# Shaping a nanobody against a carrier domain

The starting design is a 118-residue nanobody set against a largely helical patch on its target, the carrier domain of the nonribosomal peptide synthetase vlms from Lecanicillium sp. All structures and binding effects here are model predictions, and experiments might show something different.

Target sequence: APRTTMEKKLRDLFAATLQLTPDNFGINDSFFRLGGDSVAAMKMTAAARALDLPLSVVDIFRFPILADLAEATELKC

Starting nanobody: EVQLVESGGRLVRTGGSLRLSCAASGSLSRLKEVGWFRQAPGKEREVVALINVGSGSTWHADFVKGRFTISRDNAKNTVYLQMNSLKPEDTAVYYCAAIDLKTDRSYWGQGTQVTVSS

This is the structural model for those sequences.
Amino acid sequence: APRTTMEKKLRDLFAATLQLTPDNFGINDSFFRLGGDSVAAMKMTAAARALDLPLSVVDIFRFPILADLAEATELKC
Amino acid sequence: EVQLVESGGRLVRTGGSLRLSCAASGSLSRLKEVGWFRQAPGKEREVVALINVGSGSTWHADFVKGRFTISRDNAKNTVYLQMNSLKPEDTAVYYCAAIDLKTDRSYWGQGTQVTVSS
Repeated sequence: APRTTMEKKLRDLFAATLQLTPDNFGINDSFFRLGGDSVAAMKMTAAARALDLPLSVVDIFRFPILADLAEATELKC
Repeated sequence: EVQLVESGGRLVRTGGSLRLSCAASGSLSRLKEVGWFRQAPGKEREVVALINVGSGSTWHADFVKGRFTISRDNAKNTVYLQMNSLKPEDTAVYYCAAIDLKTDRSYWGQGTQVTVSS
């Protein structure tokens, strides 16, 4: 389960972008393992920008696991 | 473990063309996603183009659409970036990166310098 506000935000972004149910994956799951691809990564960064989150495709490639990505994104805020 | 080595970066004139290569130390089939990224001096690294190894689907950033093309040669375990109609704004270090199919670990190359002169 998400432990932080940022982890909750990213869980919702993963779920919306990858068309998953939030209960079907956890914070230690990888964006790419969950079915993410290049198109999904671009869509997710666009959605994140609308929420004023500094999430980039570079970040997703560096930190594909949700918990790690949340930490990296938090540090950029 | 996969190593990525970029090559092909050099000085070219505006309007010129280059092809960058990203040689993988093993089969491309061990990778899920491969991408080209760039970082200009004083700027954040940004995505240029992406390819899904399994499907062959590609994506290109709007600022390079129509000018750059990502492709691959599975037999040579190499991913390419064909760069046409180059502009001074394209000057950057270009990096290749990939996601391991099994582990989701990311691999990054050392970068190759592209300089476009006016």

Residues are numbered sequentially along each chain, not by an antibody scheme.

The nanobody uses its framework as well as its three binding loops, CDR1 to CDR3. Framework residues Phe37, Arg45, Val47 and Trp108 together cover a hydrophobic surface formed by the target's Met42, Val57, Val58 and Phe61, while Ile99 of CDR3 lies against target Phe32 and Phe61. Among the polar contacts, binder Glu33 hydrogen-bonds to target Ser38, and binder Asp104 forms a salt bridge with target Arg33. This design is the first running best.

## 1. Serine in place of Ile51

Serine in place of Ile51, in CDR2, is predicted to be tolerated. Neither residue keeps a lasting contact with the target, so the smaller, polar side chain has little to alter at the interface. The starting design remains the running best.

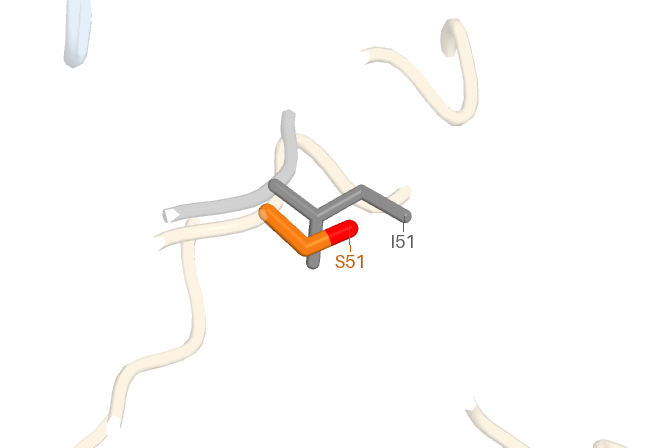
Serine in place of Ile51, with the old side chain gray and the new one orange; target residues, blue in close-ups, are too distant to be drawn here. These views use one predicted model apiece and draw its polar contacts as dashes; the text follows the consensus of the predictions, so the two can differ.

## 2. Methionine in place of Gly35, threonine in place of Ala97

With methionine in place of Gly35 in CDR1 and threonine in place of Ala97 in CDR3, computed binding goes down sharply. Both original residues are tiny and just graze target Phe61. The candidate cannot be placed reliably on the target, so crowding is only an inference, and neither mutation can be blamed alone. Both are dropped.

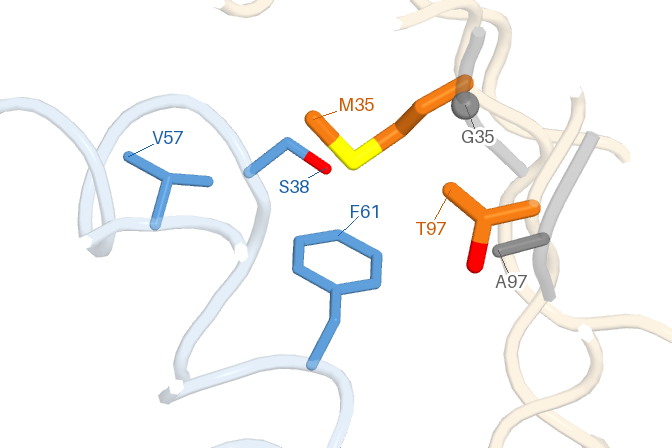
Methionine in place of Gly35 and threonine in place of Ala97, with target Ser38, Val57 and Phe61.

## 3. Aspartate in place of Ser106

Aspartate in place of Ser106, in CDR3, brings a large predicted loss and is discarded. The serine hydrogen-bonds to the backbone of target Phe61, whereas the candidate has no dependable pose. A charged carboxylate may be costly to shield from water so near an aromatic surface.

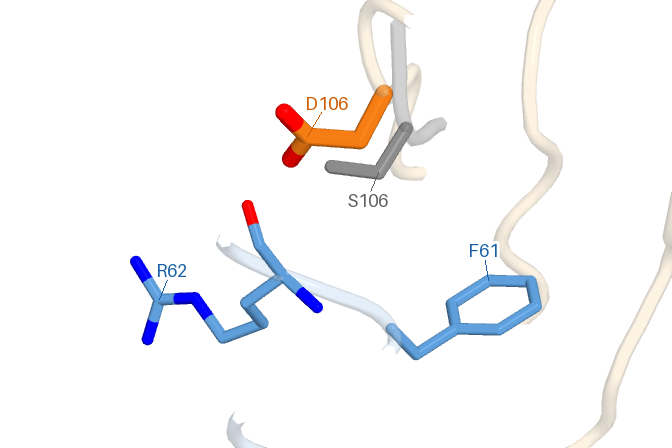
Aspartate in place of Ser106, with target Phe61 and Arg62.

## 4. Glycine in place of Ser106

Glycine in place of Ser106 leaves computed binding about level. Glycine only brushes target Phe61, giving up the hydrogen bond, and binder Asp104 loses its bond to target Ser30. The serine's bond thus looks dispensable, which suggests that aspartate fares badly because of the charge or bulk it adds. Ser106 stays.

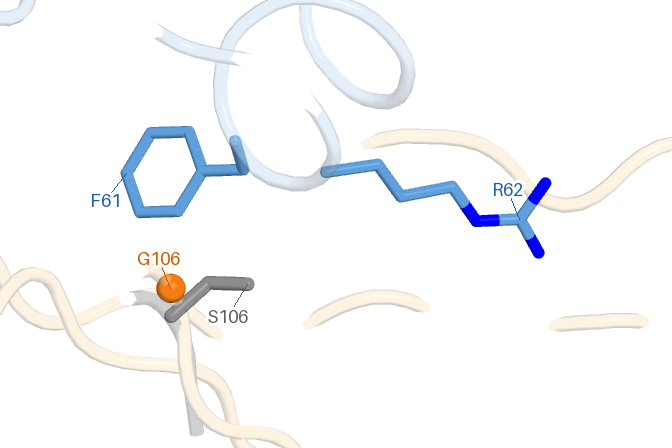
Glycine in place of Ser106, with target Phe61 and Arg62.

## 5. Methionine in place of Gly35, serine in place of Ala97

This candidate, with methionine in place of Gly35 and serine in place of Ala97, is predicted to bind far worse and is set aside. The small residues beside target Phe61 are again enlarged, and again no clear pose emerges. The methionine shared with candidate 2 is the natural suspect, though neither candidate isolates it.

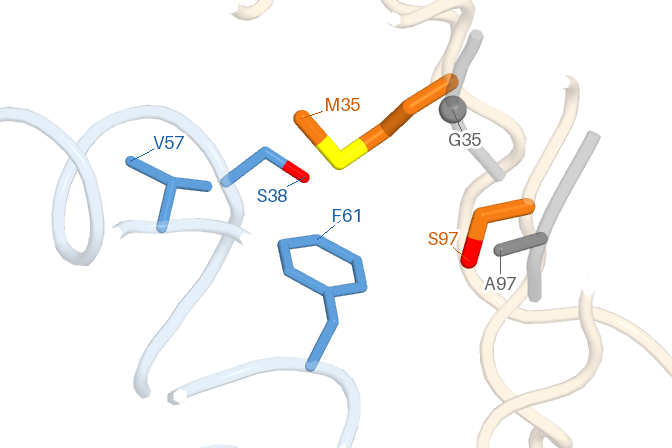
Methionine in place of Gly35 and serine in place of Ala97, with target Ser38, Val57 and Phe61.

## 6. Isoleucine in place of Gly35, valine in place of Trp59

Combining isoleucine in place of Gly35 with valine in place of Trp59 is predicted to be damaging. In the running best, Trp59 of CDR2 rests against target Met42; how the candidate sits is uncertain. Added bulk near target Phe61, reduced cover over Met42, or both could be responsible. Neither mutation is kept.

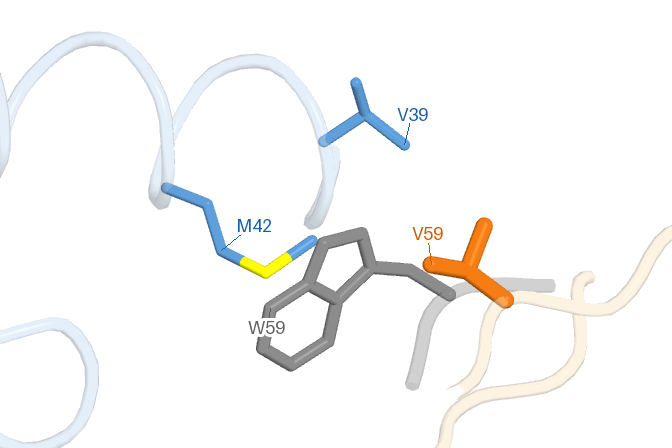
Valine in place of Trp59, with target Val39 and Met42.

## 7. Aspartate in place of Ser55, lysine in place of Arg105

Computed binding hardly moves with aspartate in place of Ser55 in CDR2 and lysine in place of Arg105 in CDR3. Neither position engages the target consistently before or after, which probably explains why an added negative charge matters so little. The running best stands.

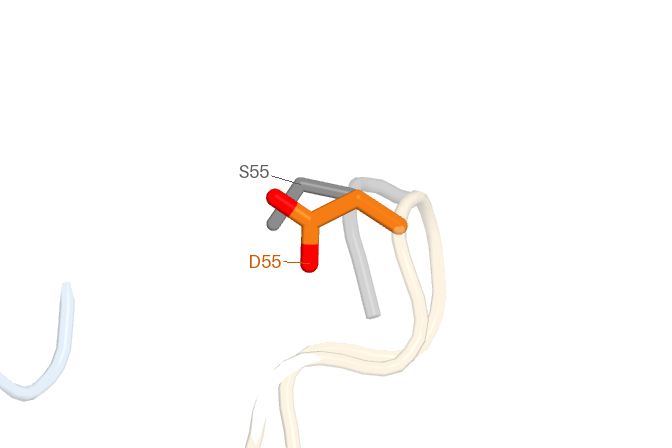
Aspartate in place of Ser55, with no target residue near enough to be drawn.

## 8. Methionine in place of Leu50

Methionine in place of Leu50, in CDR2, is predicted to be neutral. Like leucine, it lies against target Ser38 and Phe61, although binder Glu33 loses its packing and one hydrogen bond with Ser38. One medium-sized hydrophobic residue seems able to stand in for another here. Leucine is retained.

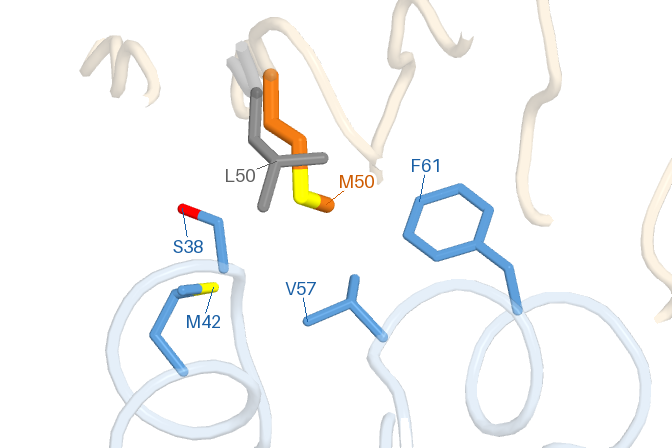
Methionine in place of Leu50, with target Ser38, Met42, Val57 and Phe61.

## 9. Aspartate in place of Glu33

Aspartate in place of Glu33, in CDR1, yields no clear predicted gain or loss and is not adopted. The shorter acid keeps the hydrogen bonds to target Ser38 but no longer reaches Phe32 or Phe61. Binder Lys32 gains a bond to the backbone of target Gly36, while binder Asp104 loses its bond to Ser30 and binder Trp108 its contact with Val58. These changes may roughly cancel.

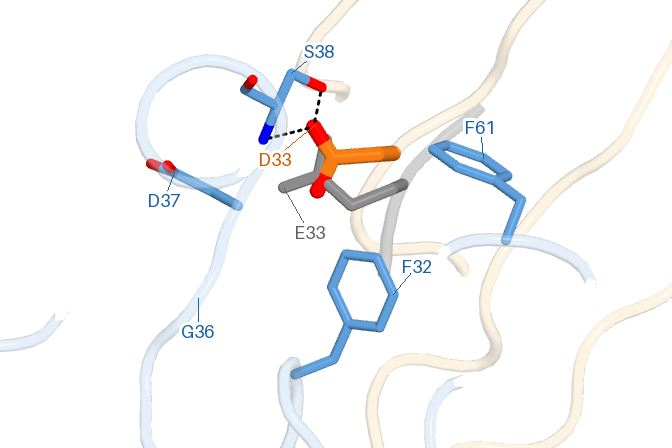
Aspartate in place of Glu33, with target Phe32, Gly36, Asp37, Ser38 and Phe61.

## 10. Glutamate in place of Leu101

With glutamate in place of Leu101, in CDR3, the nanobody is predicted to bind about as well as before. Leucine has no stable target contact, and glutamate bonds to target Arg33 through its own backbone. The new charge forms no salt bridge, which may be why it adds little. Leu101 remains.

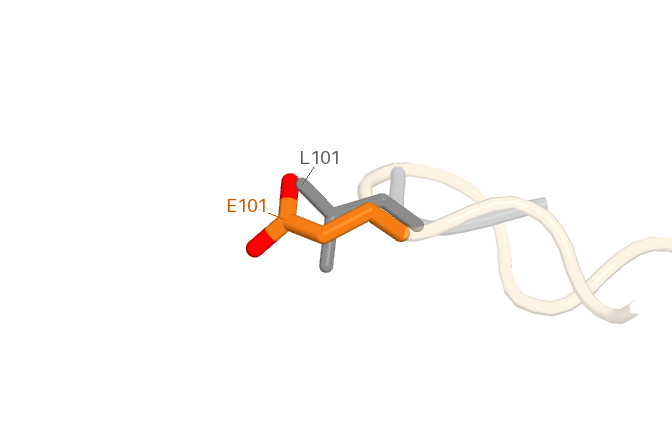
Glutamate in place of Leu101, with no target residue near enough to be drawn.

## 11. Aspartate in place of Ile99

Aspartate in place of Ile99 is predicted to be severely damaging and is dropped. Isoleucine offers a hydrocarbon surface to the rings of target Phe32 and Phe61, and with aspartate no trustworthy pose is found. The likely cause is trading hydrophobic contact for a charge that those rings cannot satisfy.

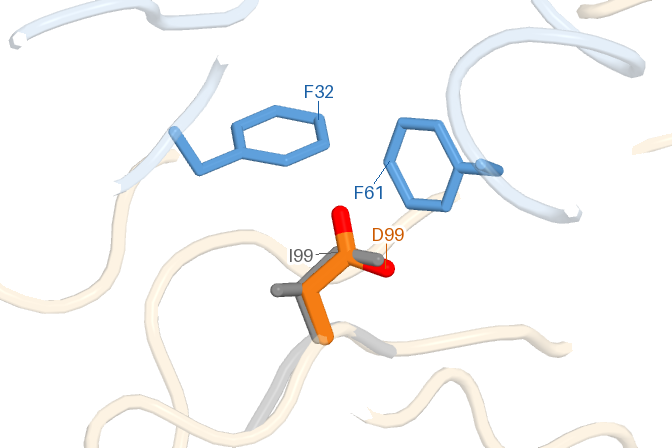
Aspartate in place of Ile99, laid onto the earlier design's pose, with target Phe32 and Phe61.

## 12. Leucine in place of Ile99, aspartate in place of Ser106

A large predicted loss follows from leucine in place of Ile99 together with aspartate in place of Ser106. Both original residues contact target Phe61, and the candidate's placement is unresolved. Since this aspartate causes a large loss alone, the result says little about leucine. Neither is carried forward.

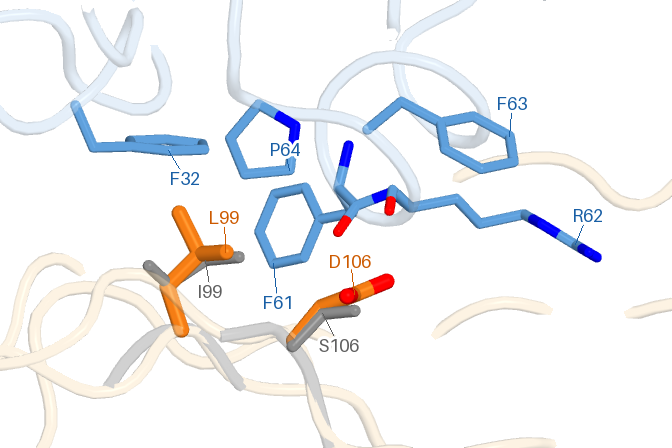
Leucine in place of Ile99 and aspartate in place of Ser106, laid onto the earlier design's pose, with target Phe32, Phe61, Arg62, Phe63 and Pro64.

## 13. Glycine in place of Thr103

With glycine in place of Thr103, in CDR3, computed binding goes up. Threonine only skims target Arg33, whereas the glycine backbone hydrogen-bonds to target Ser30. Binder Asp104 gives up its contacts with Ser30, and binder Trp108 its contact with Val58. Glycine permits backbone angles that threonine resists, which may help CDR3 fit this target loop. This candidate becomes the running best.

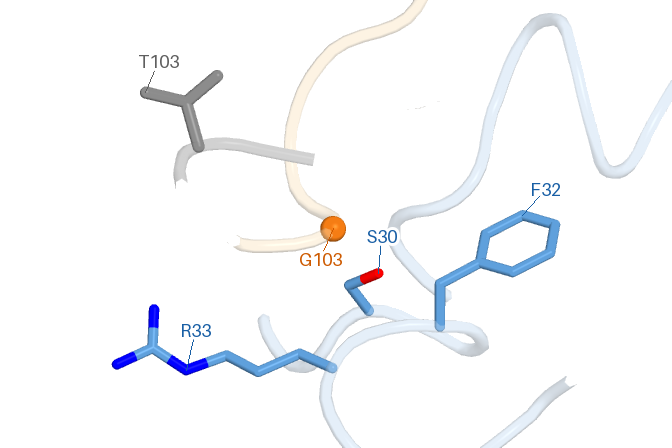
Glycine in place of Thr103, with the old binder laid onto the new pose beside target Ser30, Phe32 and Arg33.

## 14. Phenylalanine in place of Ile99

The candidate with phenylalanine in place of Ile99 is predicted to bind far worse than the new running best. The ring touches target Phe32 and Pro64 but leaves Phe61. Binder Gly103 loses its bond to Ser30 and binder Glu33 one to Ser38, although the backbone of binder Leu101 gains one to Arg33. Shape appears to matter here as well as hydrophobicity, and isoleucine stays.

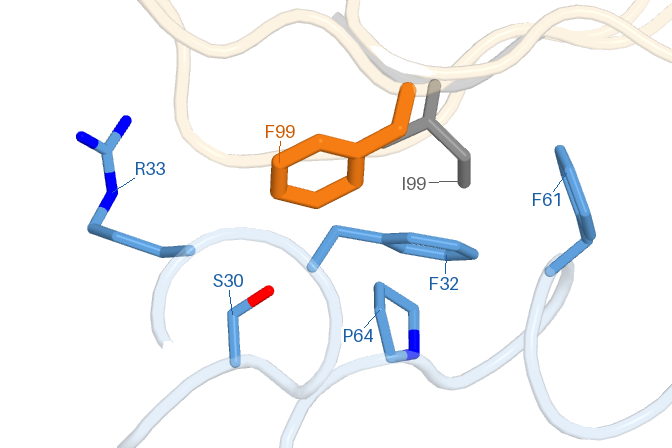
Phenylalanine in place of Ile99, with target Ser30, Phe32, Arg33, Phe61 and Pro64.

## 15. Arginine in place of Lys32, aspartate in place of Lys102

Arginine in place of Lys32 in CDR1, paired with aspartate in place of Lys102 in CDR3, is predicted to be advantageous. The contacts do not explain why. Arginine touches target Phe32 and bonds to its backbone as lysine does, and binder position 102 still only grazes target Arg33. Binder Glu33 even loses its contact with Asp37 and its bond to the Ser38 backbone.

Swapping a positive charge for a negative one near Arg33 could help, but neither mutation is tested alone. Both join the running best.

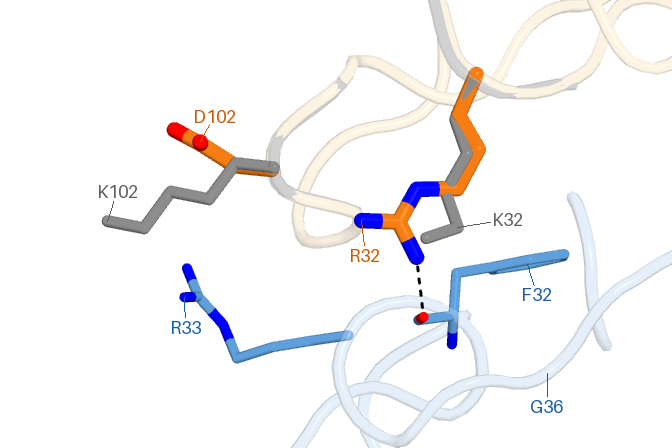
Arginine in place of Lys32 and aspartate in place of Lys102, with target Phe32, Arg33 and Gly36.

## 16. Serine in place of Gly35

Serine in place of Gly35 gives a predicted gain and is carried forward. Where glycine scarcely meets target Phe61, serine hydrogen-bonds to target Ser38, and the pose shifts. Binder Arg32 gains a bond to the backbone of Gly36 but stops packing against Phe32. Binder Glu33 regains its bond to the Ser38 backbone, leaves Phe32 and Phe61, and approaches the like-charged Asp37.

A small hydroxyl-bearing side chain plausibly fits where methionine and isoleucine would crowd, though those appear only alongside other mutations.

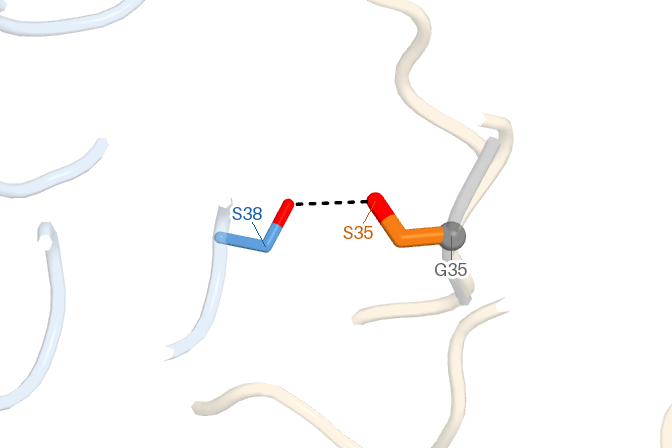
Serine in place of Gly35, with the old binder laid onto the new pose beside target Ser38.

## 17. Valine in place of Ala97

Valine in place of Ala97 sends computed binding steeply down and is not kept. Both residues sit against target Phe61, but with valine the binder's Ile99, Ser106 and Trp108 lose contact with target Asp37, Phe32 and Val58, respectively. The branched side chain may wedge the surfaces apart. Position 97 could therefore also contribute to the losses in candidates 2 and 5.

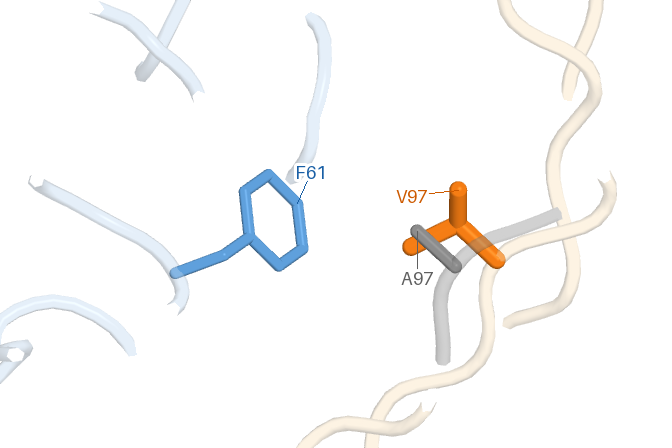
Valine in place of Ala97, with target Phe61.

## What this target wants from a binder

The overall best is candidate 16, with arginine in place of Lys32, serine in place of Gly35, aspartate in place of Lys102 and glycine in place of Thr103. It is predicted to bind far better than the starting design, and its interface is modelled with confidence.

Final nanobody: EVQLVESGGRLVRTGGSLRLSCAASGSLSRLREVSWFRQAPGKEREVVALINVGSGSTWHADFVKGRFTISRDNAKNTVYLQMNSLKPEDTAVYYCAAIDLDGDRSYWGQGTQVTVSS

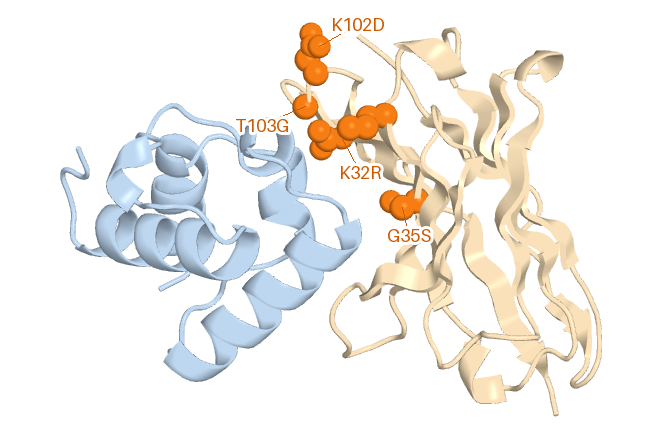
The whole final complex, with the target pale blue, the binder pale orange and the side chains that differ from the start as orange spheres.

The predictions favor a closely fitted hydrophobic core around target Phe61, built from binder Phe37, Ala97, Ile99 and Trp108. Alanine is preferred to valine at 97, and isoleucine to aspartate or phenylalanine at 99. Binder Arg45, Val47 and Trp59 extend the cover over target Val58, Met42 and Val39, though the roles of these and the framework aromatics are inferred mainly from contacts.

Around that core, they favor small residues that make hydrogen bonds: serine at binder position 35, joining Glu33 on target Ser38, and glycine at 103, whose backbone meets target Ser30 and Arg33. Binder Asp104 supplies the salt bridge to Arg33, and binder Arg32 and Asp102 are favored as a pair. Position 106 accepts a small, uncharged serine or glycine.

Above all, the predictions argue against negative charge at binder positions 99 and 106, extra bulk at 97 and 99, and, less certainly, large side chains at 35.